Designing a nanobody against bacterial ribosomal protein uS15

A binder at this site on uS15, a protein of the small ribosomal subunit, had to cover a mostly helical surface on which hydrocarbon side chains lie among charged ones of both signs. Burying the former is generally favorable, whereas burying a charge without a partner is costly. No binder described here was made or assayed, and all structures and binding effects are predictions.

Target sequence: MVMTAAQKSQVIEEHKKHEGDTGSPEVQVALLTARIEYLTGHFKTHTKDYHSRTGLLKLVGQRRKLLNYLKKVDVQRYRDLIAKLGIRK

Starting nanobody: QVQLVETGGGLVQTGGSLRLSCKASGRTFSSLNMGWFRQAPGKERDFVAKIGRVGGFTTYADSVKGRFTISRDNASNMVYLLMNNLKPEDTAVYYCAAARYENLDFGSVESYDYWGQGTQVTVSS

Here is the predicted structure of the unmutated complex.
Amino acid sequence: MVMTAAQKSQVIEEHKKHEGDTGSPEVQVALLTARIEYLTGHFKTHTKDYHSRTGLLKLVGQRRKLLNYLKKVDVQRYRDLIAKLGIRK
Amino acid sequence: QVQLVETGGGLVQTGGSLRLSCKASGRTFSSLNMGWFRQAPGKERDFVAKIGRVGGFTTYADSVKGRFTISRDNASNMVYLLMNNLKPEDTAVYYCAAARYENLDFGSVESYDYWGQGTQVTVSS
């Protein structure tokens, strides 16, 4: 199952930095986190889907790159975001 | 520190419904992954359902899928488990659990940092 347009819109609303923001690091990391949560649940119920495991690891890597970028440009935004999403430093 | 208190357990007939509630206090509730586990007499504590902090994604154990619904209300710091079409094998102590950090092994009890006291659900035949 993939994220619905409604679920995506909700994540964007909860993380946008300003009205109309669909691309800030906060929004992008939040959307990746939602996809990671979906795939993690998928693995729990479909343990034989090895292709989804590769996708999960790729998403985790993509999210880490964005987090590292945010940390370099604004450490307080980085700290606030990982606390909000429950991501380890 | 997070405290979790379950309510809503009780005795119900086969085919019946029950809604469990879990009130969380302490840390910001919206930053917690929430789950339900259950423990039947003489058995290990088993995963029932989880609801994530982002997007509200839910996952269920195969044995309850289609019958149970987990939900959360961040405004009231509540997690719910609506249990429909209950069966005698659903009889157990149900526990609310919370995790501070994202964890890929969310079905394991070791992945959760905070636990409630449990509430008994008994399904009579």
């Amino acid at each position: 199952m993939v994220m619905t347009a409604a679920q995506k819109s909700q994540v964007i609303e909860e993380h946008k930095k300003h009205e109309g923001d669909t691309g800030s690091p906060e929004v992008q990391v939040a959307l990746l986190t939602a996809r990671i949560e979906y795939l993690t649940g998928h693995f729990k119920t479909h343990t034989k889907d090895y292709h989804s495991r590769t996708g999960l690891l790729k998403l985790v890597g993509q999210r880490r790159k964005l987090l590292n970028y945010l940390k370099k440009v604004d450490v307080q935004r980085y700290r606030d975001l990982i606390a909000k999403l429950g991501i380890r430093k | 520190q997070v405290q979790l208190v379950e309510t809503g357990g009780g005795l119900v007939q086969t085919g019946g419904s029950l809604r469990l509630s879990c009130k969380a206090s302490g840390r910001t509730f919206s930053s917690l992954n929430m789950g339900w586990f259950r423990q039947a007499p003489g058995k290990e504590r088993d995963f029932v359902a989880k609801i994530g902090r982002v997007g509200g994604f839910t996952t269920y154990a195969d044995s309850v899928k289609g019958r149970f619904t987990i939900s959360r209300d961040n405004a009231s710091n509540m997690v719910y488990l609506l249990m429909n079409n209950l069966k005698p094998e659903d009889t157990a102590v149900y526990y609310c659990a919370a995790a501070r950090y994202e964890n890929l092994d969310f079905g394991s009890v070791e992945s959760y940092d905070y636990w409630g006291q449990g509430t008994q659900v008994t399904v009579s035949s």

Residues are numbered sequentially along each chain, not by an antibody scheme. At the start, the binder's CDR2 loop touched the target through Arg53, Val54, Phe57 and Thr59, and its CDR3 loop through Tyr101, Glu102, Leu104 and Phe106. Each trial made a change in the template, meaning the best design so far, and was compared with it.

Trial 1 made L104F in CDR3 and was predicted to bind better. Leucine had rested against the target's Thr40, while phenylalanine kept that contact and also reached Ile36 and Val60. The larger ring probably covered more of this hydrophobic patch. Elsewhere, the binder's Arg53 gained a salt bridge to the target's Glu37. This variant became the template.

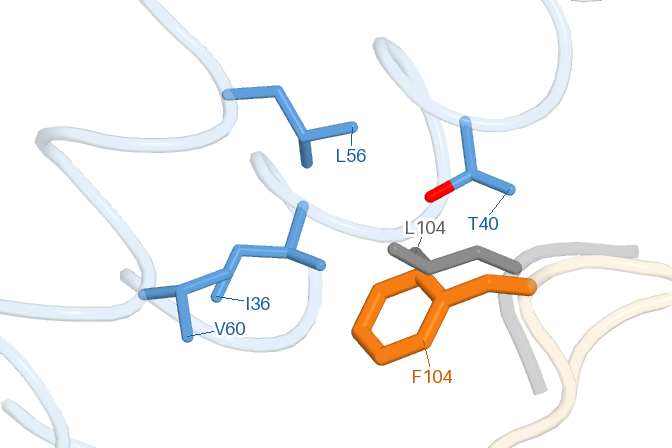
L104F beside Ile36, Thr40, Leu56 and Val60, with the old side chain in gray, the new one in orange and target residues in blue. The close-ups each come from a single predicted structure, whose polar contacts are dashed; the text follows the consensus of the predictions, so the two can differ.

Trial 2, E102R in CDR3, ranked far lower. The glutamate had formed a salt bridge with the target's Arg63 and a backbone-to-backbone hydrogen bond with Gly86. The variant could not be placed on the target reliably, but reversing the charge would be expected to turn attraction to Arg63 into repulsion.

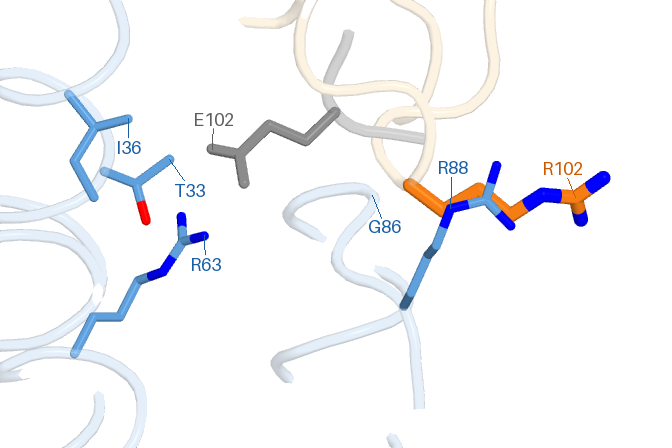
E102R laid onto the template's pose, near the target's Arg63, Gly86 and Arg88.

In trial 3, G52S in CDR2 left predicted binding essentially unchanged. Glycine had only grazed the target's Glu37, and serine packed against it. The binder's Glu102 also came close to Glu37, an approach of like charges that may have offset any benefit. The template kept its glycine.

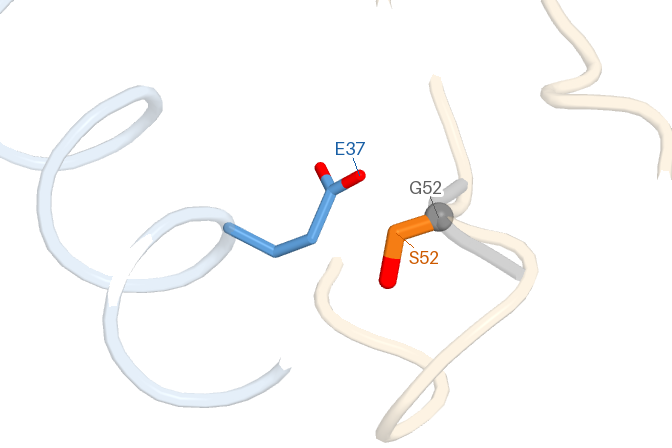
G52S next to the target's Glu37.

Trial 4 introduced Y101M in CDR3, which was computed to be strongly unfavorable. Tyrosine had lain against the target's Arg88, and with methionine no dependable model of the complex emerged. An aromatic ring offers arginine a broad, flat face, which a flexible methionine presumably could not replace.

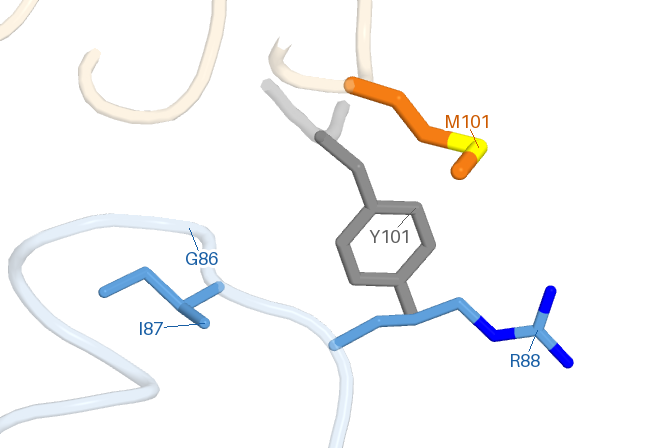
Y101M with the target's Gly86, Ile87 and Arg88.

F106W, the CDR3 change in trial 5, was inferior by the score. Phenylalanine had packed against the target's Thr40, Gly41 and Lys44. Tryptophan stayed on Thr40 and Gly41 and hydrogen-bonded to the Thr40 backbone, but it no longer packed on Lys44. The new bond apparently did not repay the altered fit in this template.

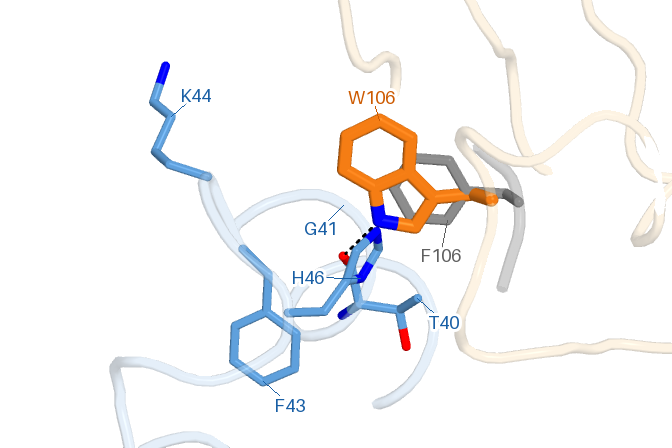
F106W near the target's Thr40, Gly41 and Lys44.

With E102D in trial 6, predicted binding was improved. The shorter acid kept the salt bridge to the target's Arg63 but gave up the backbone hydrogen bond to Gly86. Its neighbor Tyr101 gained packing on the target's Gly86 and Ile87, while the binder's Ser31 lost contact with Lys84 and its Phe104 with Thr40. Aspartate may have let CDR3 settle more closely against the target's C-terminal loop without sacrificing the charge pair. The template now carried L104F/E102D.

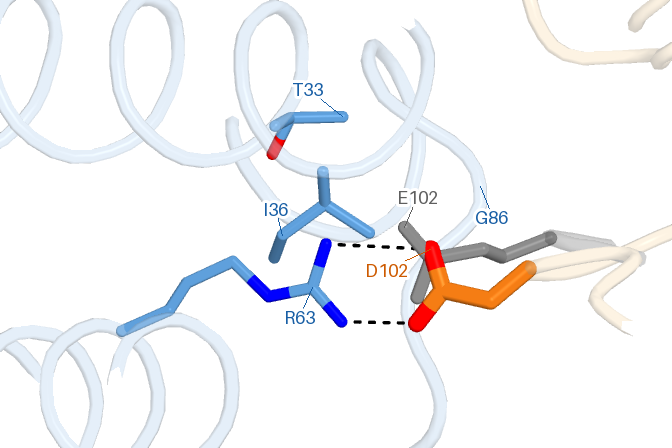
E102D with the target's Thr33, Ile36, Arg63 and Gly86.

Trial 7 placed G55L in CDR2 and ranked higher. Glycine had scarcely reached the target's Val11, whereas leucine packed against Met3, Gln7, Val11 and Ala34. The backbones of binder residues 55 and 56 also gained hydrogen bonds to the target's Glu37. In exchange, the binder's Arg53 lost its salt bridge to Glu37, Val54 left Val11 and Phe57 left Met3. Covering this largely nonpolar patch, together with the new backbone bonds, seemed to outweigh those losses. The change was carried forward, making the template L104F/E102D/G55L.

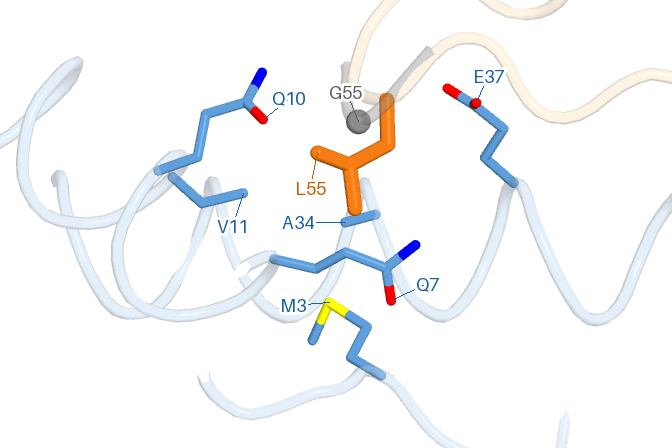
G55L among the target's Met3, Gln7, Val11, Ala34 and Glu37.

Trial 8 repeated F106W on this template and ranked about level with it. Tryptophan again hydrogen-bonded to the backbone of the target's Thr40 and packed on that residue, but it lost the contacts phenylalanine had made with Gly41 and Lys44. The binder's Thr59 gained a hydrogen bond to the Gly41 backbone, which may explain why the change cost less than in trial 5. Phe106 was retained.

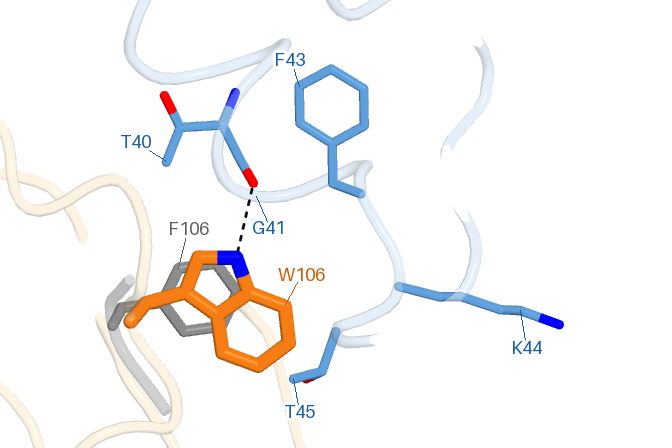
F106W on the later template, near the target's Thr40, Gly41 and Lys44.

In trial 9, V54F in CDR2 was predicted to bind much worse. Valine had sat against the target's Thr33 and Ala34, with its backbone hydrogen-bonded to Glu37. The variant's position on the target was too uncertain to interpret. A phenyl ring was plausibly too large for a spot so close to the helix.

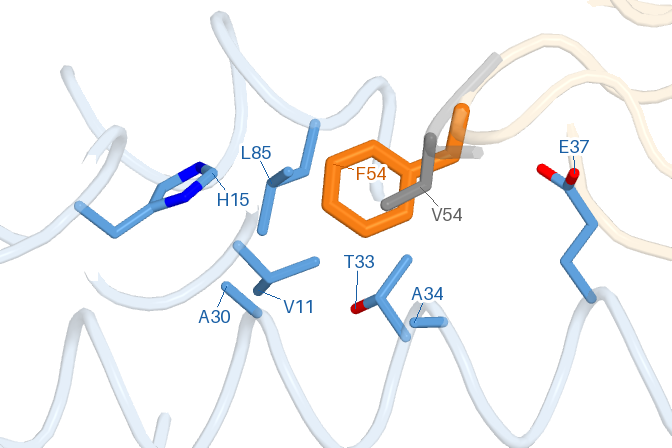
V54F with the target's Val11, Thr33, Ala34 and Glu37.

Trial 10, G56A in CDR2, was computed to be roughly neutral and was not kept. The glycine backbone had hydrogen-bonded to the target's Glu37, which alanine only brushed. The contacts did not explain why losing that bond mattered so little.

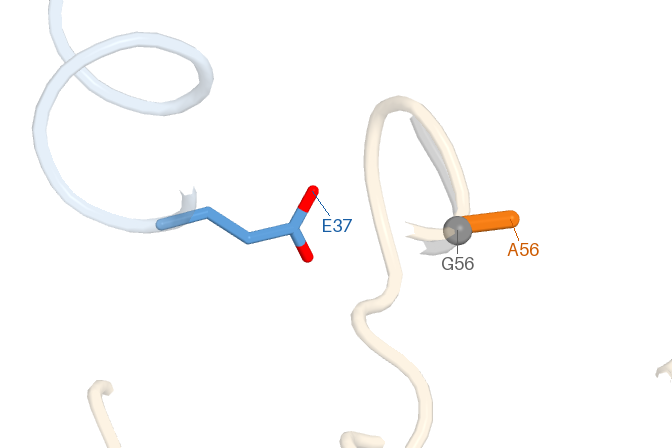
G56A beside the target's Glu37.

Predicted binding was about the same after Y101F in trial 11. Phenylalanine packed on the target's Gly86, Ile87 and Arg88 just as tyrosine had, suggesting that the ring mattered and the hydroxyl was dispensable. A salt bridge also appeared between the binder's Asp105 and the target's Lys44, with no clear net gain. Tyr101 stayed in the template.

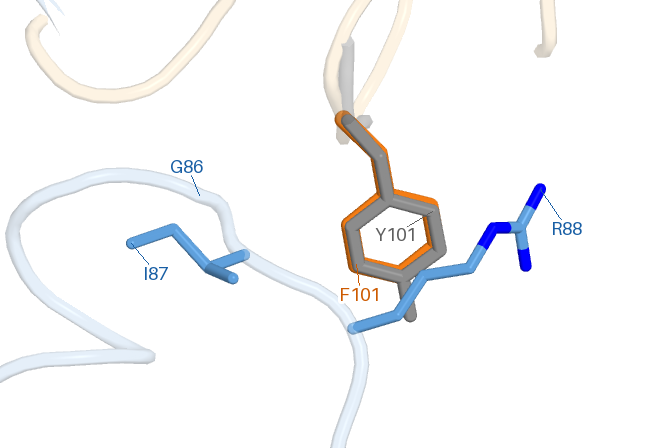
Y101F against the target's Gly86, Ile87 and Arg88.

Trial 12 made G56R, which was on a par with the template by the score. Arginine preserved glycine's backbone bond to the target's Glu37 and added a salt bridge to Glu14. The binder's Leu55 traded Val11 for Tyr38, and its Phe57 gained contact with Gly41. Salt bridges exposed to water often contribute little, which may have been the case here. The change was not adopted.

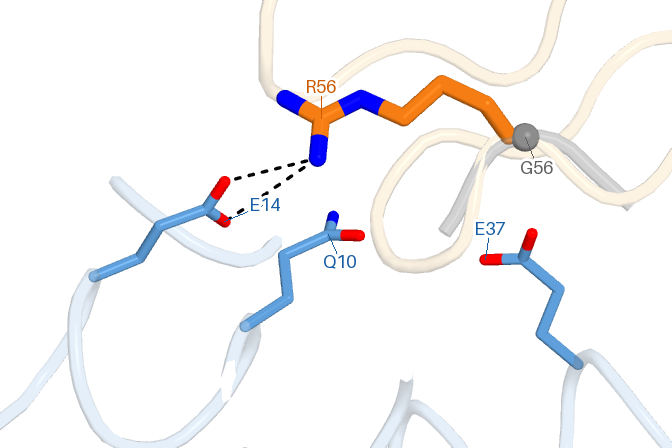
G56R with the target's Gln10, Glu14 and Glu37.

T59S in CDR2, tested in trial 13, left the ranking practically unchanged and was also set aside. In this template threonine made only glancing contact with the target's Gly41 and Lys44, and serine with Gly41 alone. The deleted methyl group had apparently been doing little.

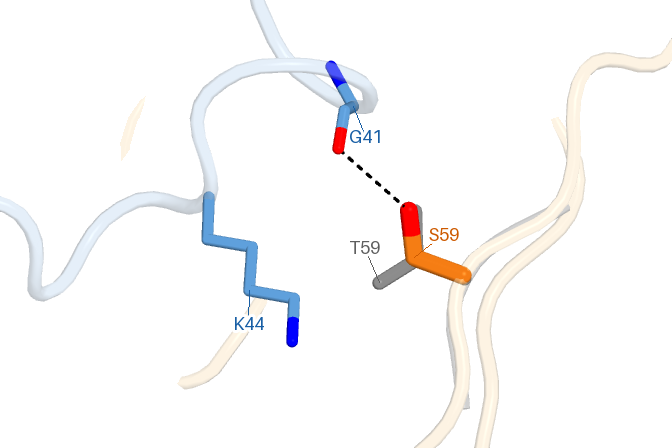
T59S near the target's Gly41 and Lys44.

In trial 14, Y101L sharply reduced predicted binding. Tyrosine had covered the target's Gly86, Ile87 and Arg88, but the leucine variant gave no trustworthy binding geometry. Taken with the methionine and phenylalanine results, this suggested that hydrophobicity alone was insufficient and that the loop favored a flat ring.

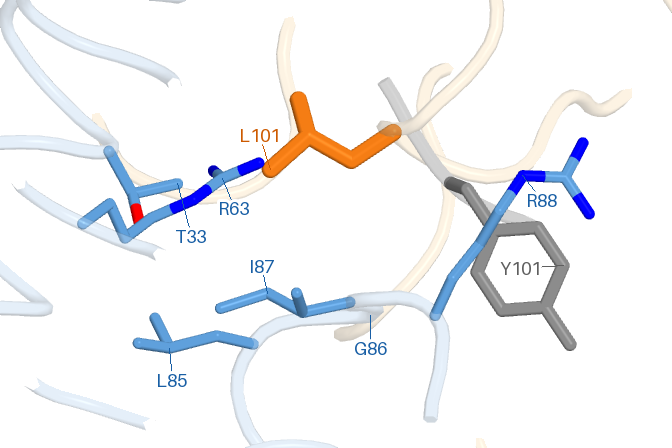
Y101L superimposed on the template's pose, near the target's Gly86, Ile87 and Arg88.

Trial 15, F106K, was far inferior by the score. It removed the ring that had lain on the target's Thr40, Gly41 and Lys44, and the resulting complex could not be modelled with confidence. Lost packing and a positive charge brought near Lys44 were both likely causes, though the trial could not separate them.

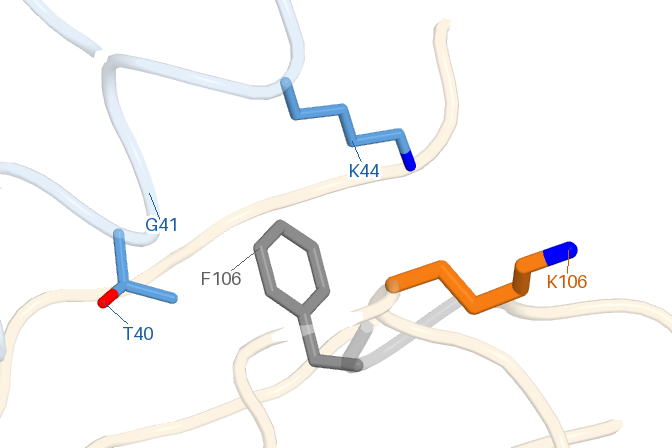
F106K laid onto the template's pose, beside the target's Thr40, Gly41 and Lys44.

Y101W in trial 16 was predicted to bind worse. Tryptophan touched the same target residues as tyrosine, namely Gly86, Ile87 and Arg88, so the contacts alone did not account for the drop. The larger, fused ring system may have fitted the loop less comfortably, although it fared better than the nonaromatic replacements.

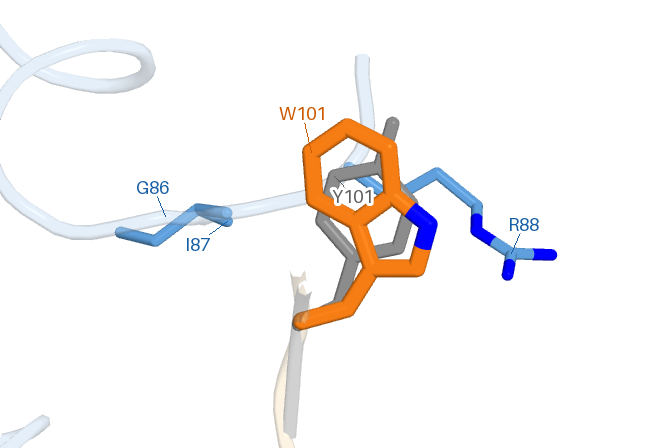
Y101W against the target's Gly86, Ile87 and Arg88.

Trial 17 introduced G52L and ranked much lower. Glycine had been at the very edge of contact with the target's Glu37, and with leucine there was no convincing placement of the binder. Since serine had been tolerated, the likely problem was bulk, either crowding Glu37 or distorting CDR2.

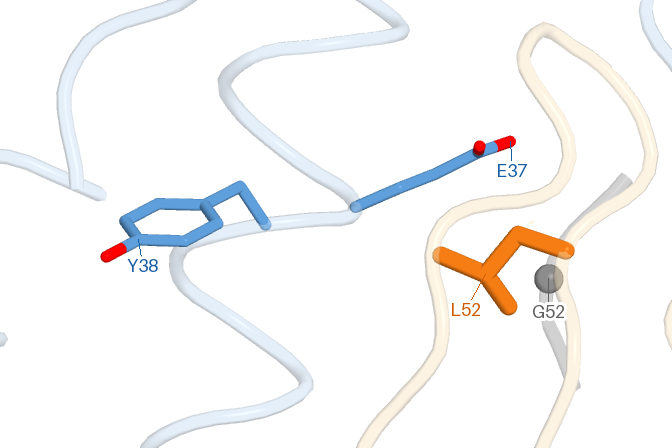
G52L near the target's Glu37 and Tyr38.

In trial 18, V54T was computed to be highly unfavorable. Valine had packed on the target's Thr33 and Ala34 while its backbone bonded to Glu37, and the threonine variant yielded no reliable complex. Threonine has nearly the shape of valine, with a hydroxyl replacing a methyl, so the result pointed to a cost for burying a polar group. Together with V54F, it suggested that this position was sensitive to both polarity and size.

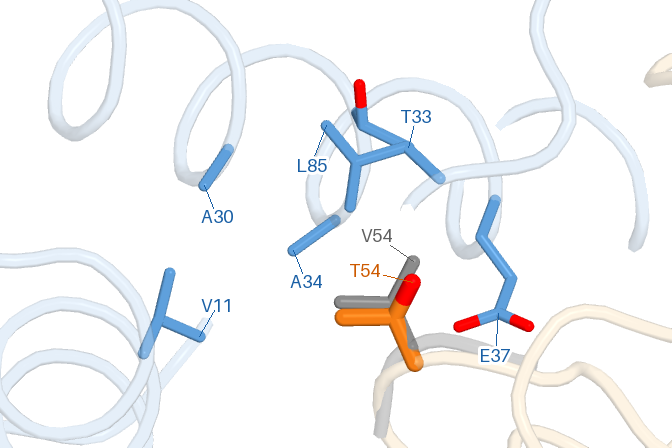
V54T with the target's Ala30, Thr33, Ala34 and Glu37.

The best design overall was the one from trial 7, L104F/E102D/G55L. It ranked far higher than the starting nanobody, and its predicted interface was of moderate confidence.

Final sequence: QVQLVETGGGLVQTGGSLRLSCKASGRTFSSLNMGWFRQAPGKERDFVAKIGRVLGFTTYADSVKGRFTISRDNASNMVYLLMNNLKPEDTAVYYCAAARYDNFDFGSVESYDYWGQGTQVTVSS

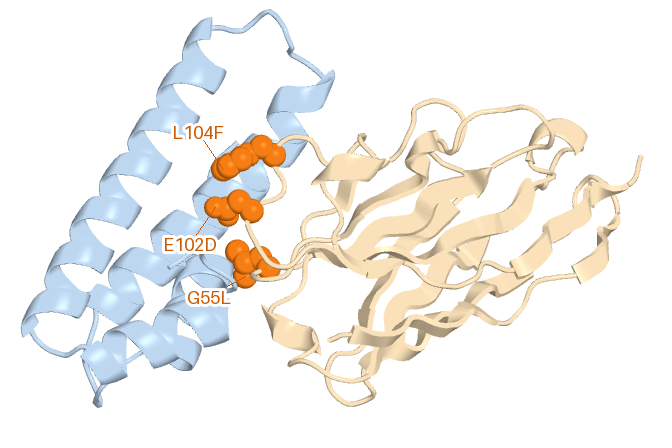
The final complex, with the target in pale blue, the binder in pale orange and the side chains changed by L104F/E102D/G55L as orange spheres.

For this target, the predictions favored nonpolar side chains sized to each patch. In CDR2, that meant Leu55 over the target's Met3, Gln7, Val11 and Ala34, and the compact Val54 against Thr33 and Ala34, with the backbone of binder residues 53 to 57 hydrogen-bonding to the target's Glu37. In CDR3, they favored six-membered aromatic rings: tyrosine or phenylalanine at 101 on the target's Gly86, Ile87 and Arg88, Phe104 on Ile36, Leu56 and Val60 in the final model, and Phe106 on Thr40, Gly41 and Lys44. Binder position 102 did best with an acid facing the target's Arg63, aspartate ahead of glutamate.

The predictions disfavored a positive charge at binder position 102 or 106, a nonaromatic residue or tryptophan at 101, a bulky or polar residue at 54, and a large one at 52. Tryptophan at 106 was neutral at best, and the changes tried at 56 and 59 were tolerated without improving predicted binding.